# A nanobody on the helix and strands of a bacterial Aha1-like domain

A glutamate on a helix marks this site, offering a charged hydrogen-bond acceptor beside a stretch of strands and loops. It belongs to the target, a bacterial Activator of Hsp90 ATPase homologue 1/2-like C-terminal domain-containing protein. Nothing here was measured: the structures were computed, and each change in binding reflects a model's assessment of the interface.

Target: MTETKSIVVERLIPYSAEKIWRALTVPALVGEWLMQNDFAAQEGHRFTFRATPVPGWSGVTNCMVLKVEAPRLLAYSWGDGTESDSGLKTVVTWLLTPEGMATRVRMEQSGFRPADERGYIGMGSGWPRILERLEQVTSKQT

Starting nanobody: QVQLVETGGGLVQPGGSLRLSCTASGFILSDAATTWYRQAPGKQRELVAVIGSGTGNTNYTDSVRGRFTISRDNTKNMVYLQMNSLKPEDTAVYYCNVFNYNSWGQGTQVTVSS

Predicted structure:
């Protein structure tokens, strides 16, 4: 059995799950808080995240939508395991839980193998700021 | 390790104002969302107001919107709840909390009575 690790980040965002869901699923909004993309909320849809290449990453992450239960649950693969630039084969899962007029937003990225330690540390340090940007994008939409 | 203390409650007439304060030791309040809850006798604890981590975005339950204002002073590491136009139904113990910490203070009693 291969042991894997998960990154879990939670944030209480002072908006409804429906408003946050829009920020998670509209490609132009996702581009504001995360990366350029061709996302669509359809299970089985293949898409990419794209940014300026950096050492160890081509600037392209291959993804596929795994689960869509609006406005509560969104999951997609992050990486396809190829030895191109990252080698990751993980799953990002977003869970939105209403708490009064706010929403508990839980992001889990699962499937980091022992060989993925550098990516695990790097992404773990980056996701909290990304969720802060998600809130900022959410706050600007009506 | 986080210690949260609520102050500023009291007895006030309807239409009056109070300002509640939330202070913390061992934590920077801007690093997580800060919430105010209240619990009236015989009722469930309810979320009243929230201020977002770092962003300063706010939201309120409908019954206090326009009357209560949550704010944060990062230089003093304090969060406030300004309560204006108080009504008898605002009578409750008020608690501040910080997202993802499982610690509740004693709260501060607000009583609105003529």
């Amino acid at each position: 059995m291969t042991e894997t690790k998960s990154i879990v980040v939670e944030r209480l965002i002072p908006y409804s799950a429906e408003k946050i869901w829009r920020a998670l699923t509209v490609p132009a909004l996702v581009g504001e808080w995360l990366m350029q993309n061709d996302f669509a909320a359809q299970e089985g849809h293949r898409f990419t995240f794209r940014a300026t290449p950096v050492p160890g990453w081509s600037g392209v992450t291959n993804c596929m939508v795994l689960k869509v239960e609006a406005p509560r649950l969104l999951a997609y693969s992050w990486g396809d395991g190829t030895e191109s630039d990252s080698g990751l084969k993980t799953v990002v899962t977003w869970l939105l839980t209403p708490e009064g007029m706010a929403t508990r937003v839980r992001m889990e990225q699962s499937g980091f193998r022992p060989a993925d330690e550098r990516g695990y540390i790097g992404m773990g340090s980056g996701w909290p700021r990304i969720l802060e940007r998600l809130e900022q994008v959410t706050s600007k939409q009506t | 390790q986080v210690q949260l203390v609520e102050t500023g409650g009291g007895l006030v007439q309807p239409g009056g104002s109070l300002r509640l304060s939330c202070t913390a030791s061992g934590f920077i309040l801007s690093d997580a969302a800060t919430t105010w809850y209240r619990q009236a006798p015989g009722k469930q604890r309810e979320l009243v107001a929230v201020i977002g981590s770092g962003t300063g975005n706010t939201n309120y339950t409908d019954s206090v919107r326009g009357r209560f204002t949550i704010s944060r002073d990062n230089t003093k590491n304090m969060v406030y709840l300004q309560m204006n136009s108080l009504k008898p139904e605002d009578t409750a113990v008020y608690y501040c909390n910080v997202f993802n910490y499982n610690s509740w203070g004693q709260g501060t009693q607000v009583t609105v009575s003529s």

Numbering runs sequentially along each chain, not by an antibody scheme. Every edit was made in the nanobody and compared with the baseline, the best design up to that round.

## CDR2 and the helix

Round 1 combined S53R and N57S in CDR2 with F99H in CDR3. Ser53 had hydrogen-bonded through the backbone to target Arg11, Asn57 had packed on target Tyr15 and bonded to Glu135, the helix glutamate, and Phe99 had rested on target Glu10, Arg11, Leu12 and Arg104. The combination was classed as strongly affinity-reducing in the prediction. No reliable pose emerged, and no single edit could be blamed.

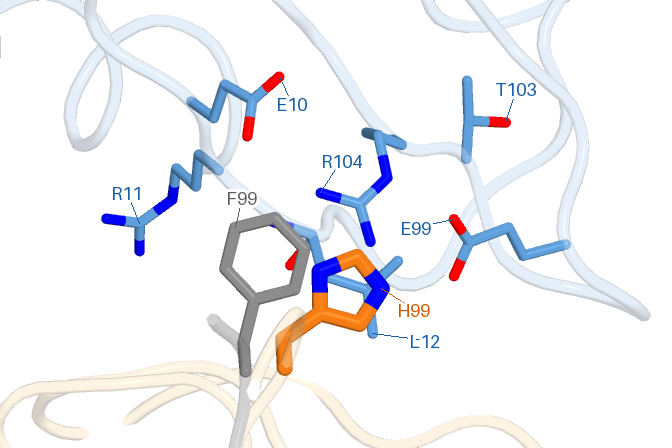
F99H laid onto the earlier pose near target Arg11, Leu12 and Arg104, with the old side chain gray, the new one orange and target residues blue. Throughout, dashed lines are the polar contacts of just the one model drawn; the description keeps to bonds found in a majority of the models.

Round 2 made T55Y, T58H and N59L, all in CDR2. Thr55 had packed on target Glu132 and Glu135, bonding to the latter, while Thr58 had only grazed target Pro14. Asn59 had hydrogen-bonded to the target backbone at Pro14 and Met101. The modelled complex bound far less tightly, and its geometry was uncertain. Leucine's side chain cannot form hydrogen bonds, one possible cost among several.

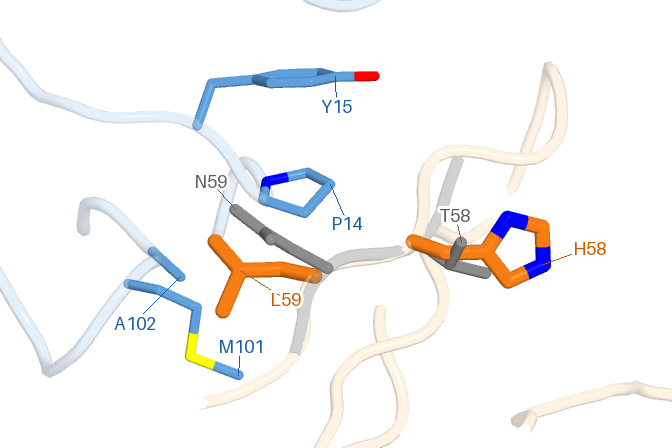
N59L and T58H laid onto the earlier pose, beside target Pro14, Tyr15 and Met101.

Round 3 tried T55N alone, replacing the threonine bonded to target Glu135. Predicted affinity fell sharply, with no dependable pose. Asparagine can donate a hydrogen bond, but its different reach and shape may have suited the helix poorly.

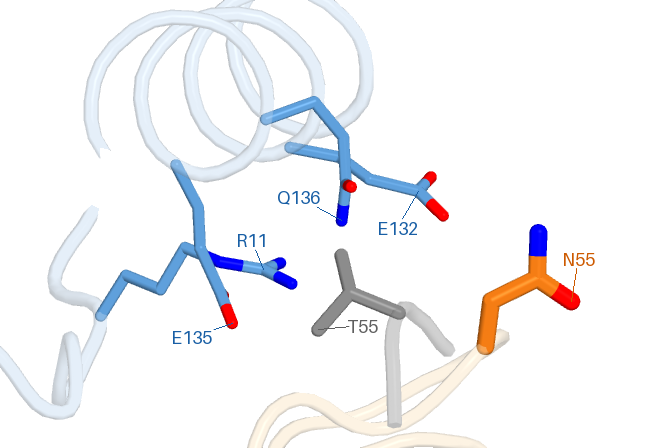
T55N beside target Glu132, Glu135 and Gln136.

Round 4 made T55S at the same contact with target Glu132 and Glu135. The prediction classed it as affinity-reducing, though less severely, and the pose was again uncertain. Serine keeps the hydroxyl but lacks the methyl, suggesting that threonine's branched shape also mattered.

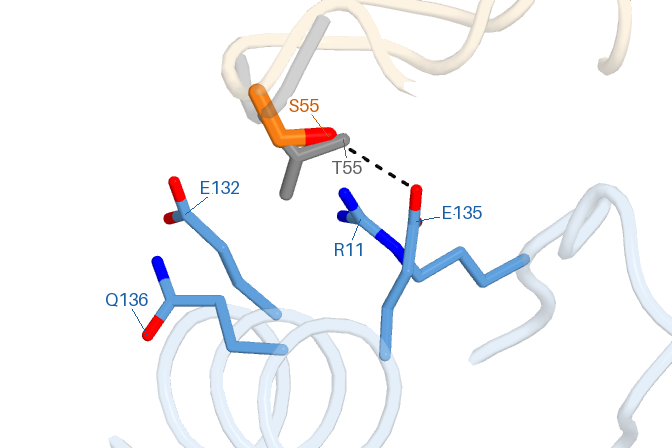
T55S beside target Glu132, Glu135 and Gln136.

## CDR3, the strands and neighbouring contacts

Round 5 made F99H alone, replacing the ring that lay across target Glu10, Arg11, Leu12 and Arg104. The complex was predicted to bind more tightly, and it became the baseline. Histidine kept these contacts except the one with Glu10. A smaller, polar ring plausibly suited a patch where charged side chains flank a leucine.

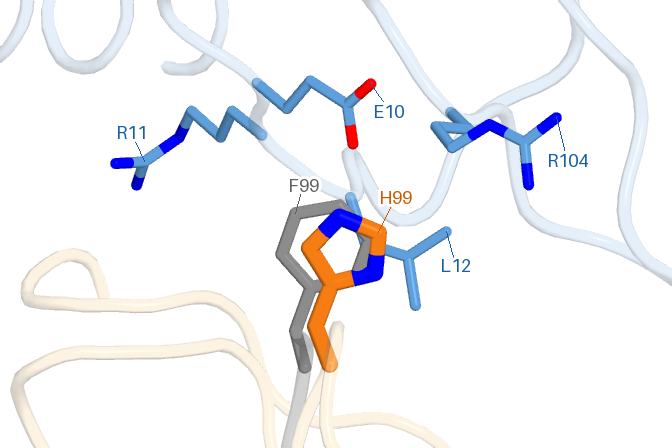
F99H beside target Glu10, Arg11, Leu12 and Arg104.

Round 6 introduced N57H, where asparagine had packed on target Tyr15 and bonded to Glu135. Predicted affinity dropped steeply, and the nanobody could not be placed with confidence. Histidine can also donate a hydrogen bond, so the contacts offered no clear explanation.

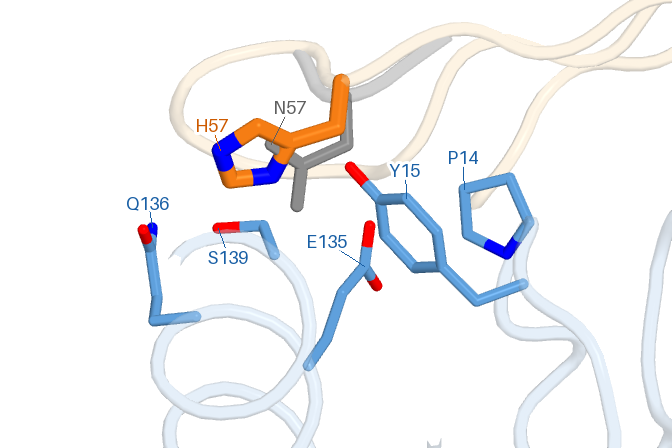
N57H near target Tyr15, Glu135 and Ser139.

Round 7 joined N57H with H99Y and N100G. Asn57 had contacted target Tyr15 and Glu135, His99 had covered target Arg11, Leu12 and Arg104, and Asn100 had brushed target Glu10. The set was computed to be strongly affinity-reducing, without a settled pose. Since N57H alone had done similar harm, this said little about the CDR3 edits.

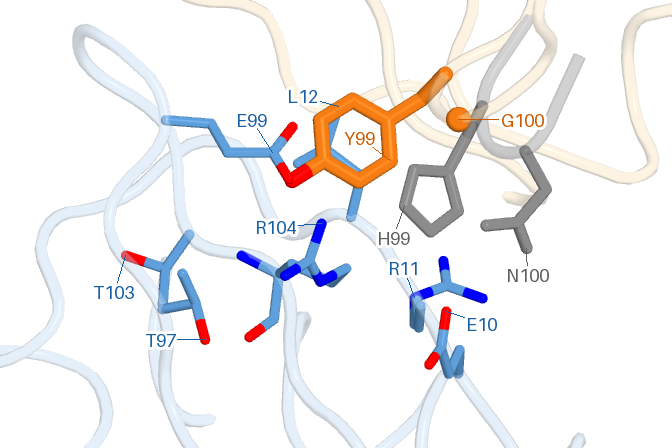
H99Y and N100G laid onto the earlier pose, near target Glu10, Leu12 and Arg104.

Round 8 made A33L in CDR1, where alanine had packed on target Leu12. The modelled complex bound much less tightly, and no trustworthy pose remained. Leucine is hydrophobic too, but probably overfilled a space that a methyl group fitted.

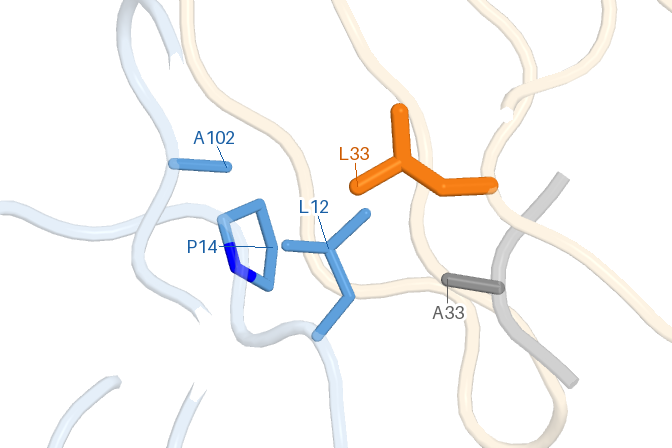
A33L beside target Leu12, Pro14 and Ala102.

Round 9 tried T55M. In this baseline, Thr55 had packed on target Glu132, Glu135 and Gln136 and still bonded to Glu135. Predicted affinity went far down, leaving the pose unresolved. Methionine is longer and has no hydroxyl, so it likely lost both the fit and the hydrogen bond.

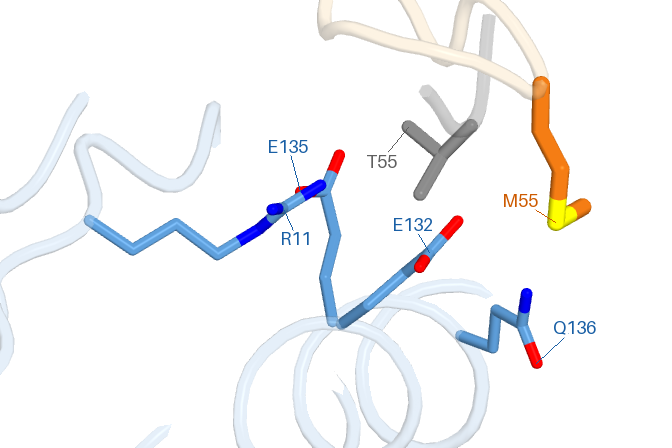
T55M beside target Glu132, Glu135 and Gln136.

Round 10 made V50P at the start of CDR2, where valine had rested on target Pro14. The model classed it as strongly affinity-reducing and found no convincing pose. Proline removes a backbone NH and restricts the chain, which may have distorted the strand supporting the loop.

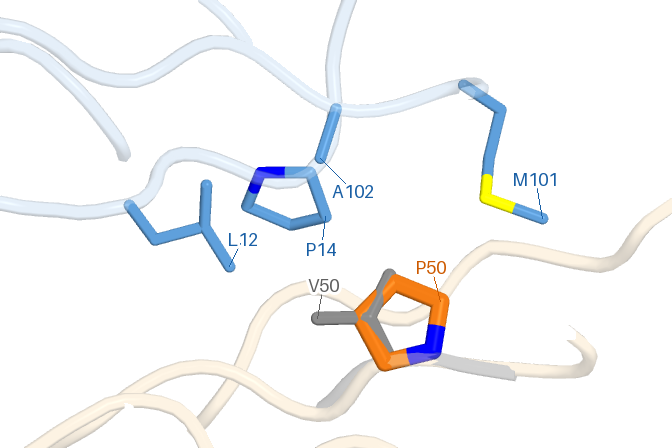
V50P laid onto the earlier pose, near target Leu12, Pro14 and Met101.

Round 11 combined N57H, H99F and N100L. The old residues had contacted, respectively, target Tyr15 and Glu135, the patch around Leu12, and, faintly, Glu10. Binding was predicted to be far weaker, with an uncertain pose. The set repeated N57H and reversed the favorable F99H, so the effect of N100L could not be separated.

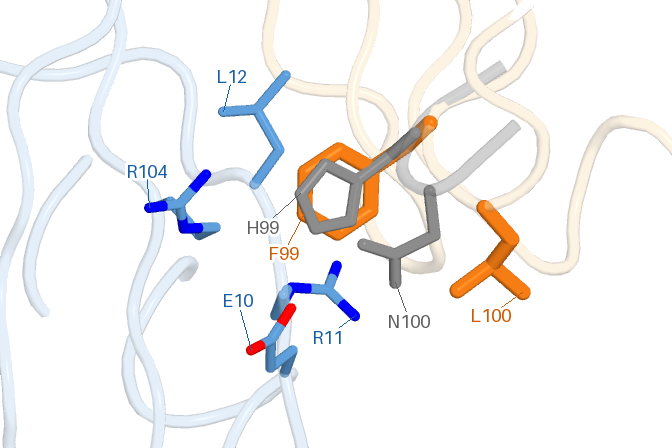
H99F and N100L laid onto the earlier pose, near target Arg11, Leu12 and Arg104.

## CDR2 between target Arg11 and Ser139

Round 12 made S53G, at the backbone hydrogen bond to target Arg11. Predicted affinity went up, and the edit joined F99H in the baseline. Glycine kept that bond, so the serine side chain appeared dispensable. The loop may have settled more comfortably, but the unchanged contact did not explain the gain.

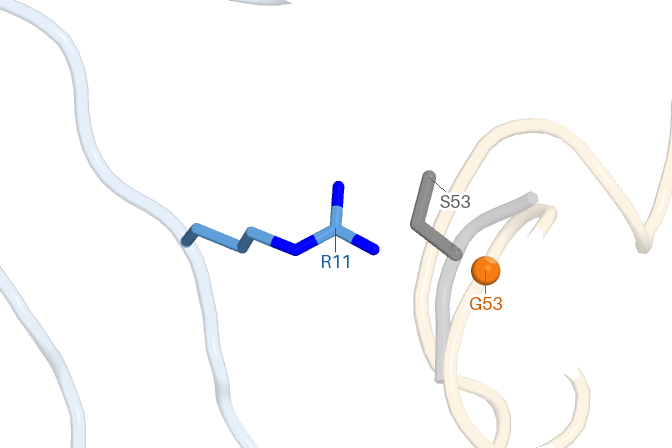
S53G beside target Arg11.

Round 13 tried G53L at that same backbone link to target Arg11. It was predicted to be strongly affinity-reducing, and gave no reliable pose. Leucine's branched side chain may have fitted awkwardly in this version of the loop.

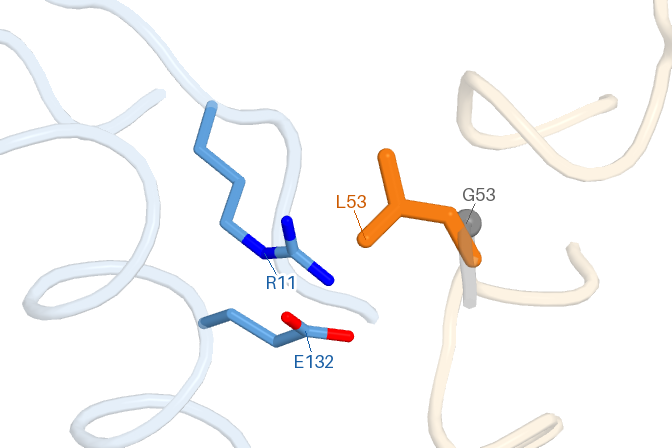
G53L laid onto the earlier pose, near target Arg11 and Glu132.

Round 14 made G52V, replacing a glycine that had only skimmed target Pro14 and Glu135. The modelled complex bound far less tightly and lacked a well-defined pose. A residue with little contact can still matter: glycine probably allowed a close approach or a backbone shape that valine could not.

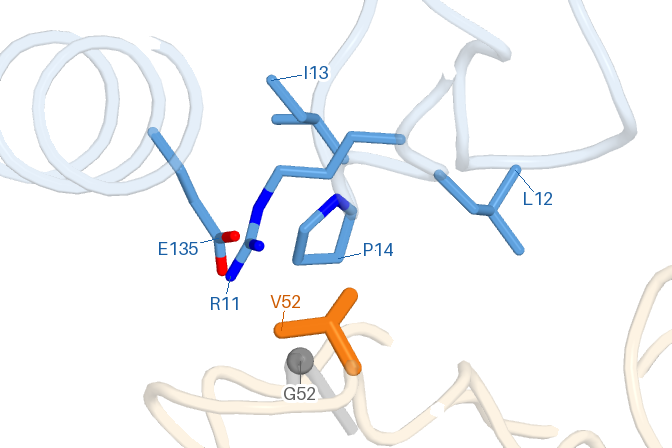
G52V near target Leu12, Pro14 and Glu135.

Round 15 returned to N57H, now with Gly53 present. Asn57 had packed on target Tyr15 and bonded to both Tyr15 and Glu135. Predicted affinity stayed about the same, and the baseline was kept. Histidine packed on target Tyr15, Glu135, Gln136 and Ser139, bonding to Glu135 and Ser139. The contrast with round 6 suggested that its tolerance depended on the rest of the loop.

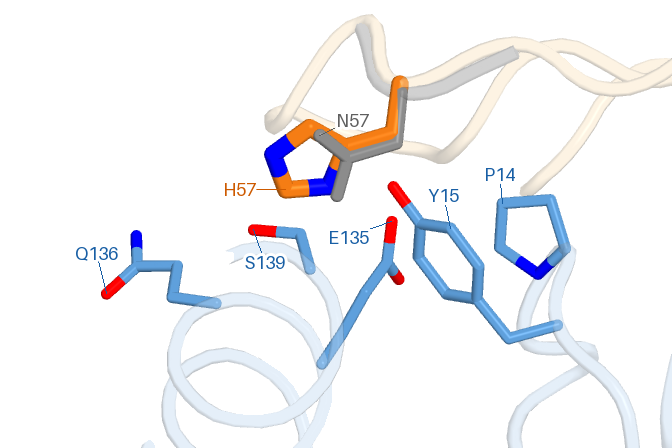
N57H among target Tyr15, Glu135, Gln136 and Ser139.

Round 16 combined G53M, G54R and N100P. Gly53 had held the backbone bond to target Arg11, Gly54 had grazed target Glu132, and Asn100 had lightly touched target Glu10 and Arg104. The prediction classed the set as affinity-enhancing, and it became the baseline. Met53 kept the bond and added packing on Arg11, Arg54 formed a salt bridge with Glu132, and Pro100 made no lasting target contact. Flexible methionine may have fitted where leucine had not, and the charge pairing may have helped, but none of these edits was tested alone.

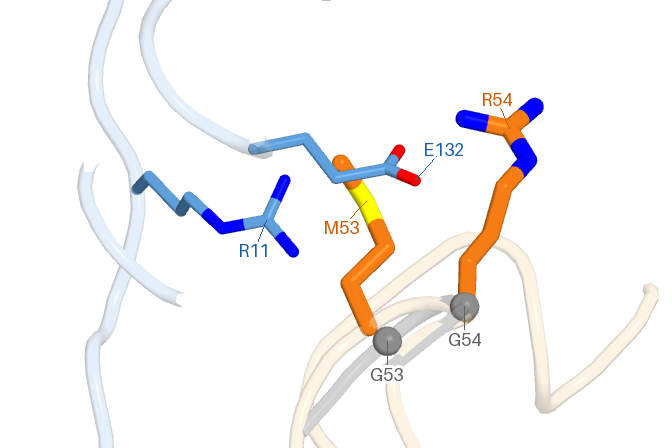
G53M and G54R beside target Arg11 and Glu132.

Round 17 applied N57H to this baseline, where asparagine had packed on target Tyr15 and bonded to Glu135 and Gln136. The complex was predicted to bind about as tightly, so Asn57 stayed. Histidine again spread along the helix and bonded to Glu135 and Ser139, but the bond to Gln136 disappeared, as did the packing of the binder's Thr55 on that residue. Gains and losses may have cancelled.

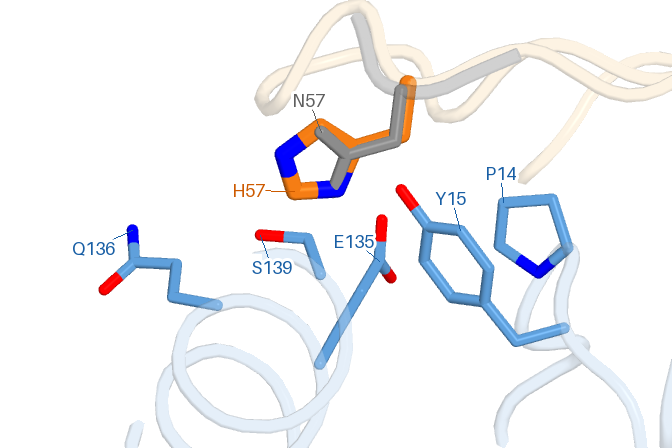
N57H with target Tyr15, Glu135, Gln136 and Ser139.

## The whole interface

The best design came from round 16 and differed from the start by S53M, G54R, F99H and N100P. Its predicted binding was far better than the start's, and its interface was modelled with confidence.

Final nanobody: QVQLVETGGGLVQPGGSLRLSCTASGFILSDAATTWYRQAPGKQRELVAVIGMRTGNTNYTDSVRGRFTISRDNTKNMVYLQMNSLKPEDTAVYYCNVHPYNSWGQGTQVTVSS

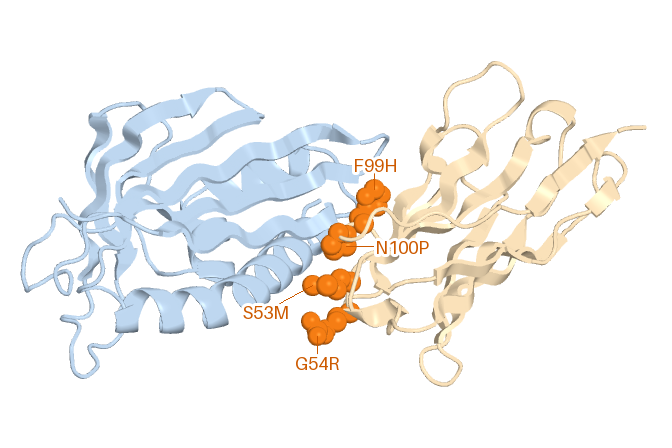
The final complex, with the target pale blue, the binder pale orange and the side chains that differ from the start as orange spheres.

On the target's helix, the predictions favored hydrogen-bond donors facing Glu135: threonine at binder position 55 and asparagine at 57, with histidine an equal alternative at 57 only in the later baselines. Arg54 opposite target Glu132 and Met53 against target Arg11 were favored as part of a set, and every improvement kept the backbone bond to Arg11.

On the strands, the predictions preferred a small Ala33 against target Leu12 and a polar His99 ring, which in the final model packed on Leu12 and bonded to Arg104. At the target's loops, the binder's Val50 covered Pro14 and its Asn59 bonded to the backbone of Pro14 and Met101. Framework residues Tyr37 and Leu47, never edited, respectively bonded to target Glu99 and packed on Glu99 and Met101.

The predictions argued against replacing the binder's Thr55, adding bulk at 33 or 52, and placing proline at 50 or leucine alone at 53. They favored a close-fitting CDR2 that met the acidic helix with well-placed polar side chains.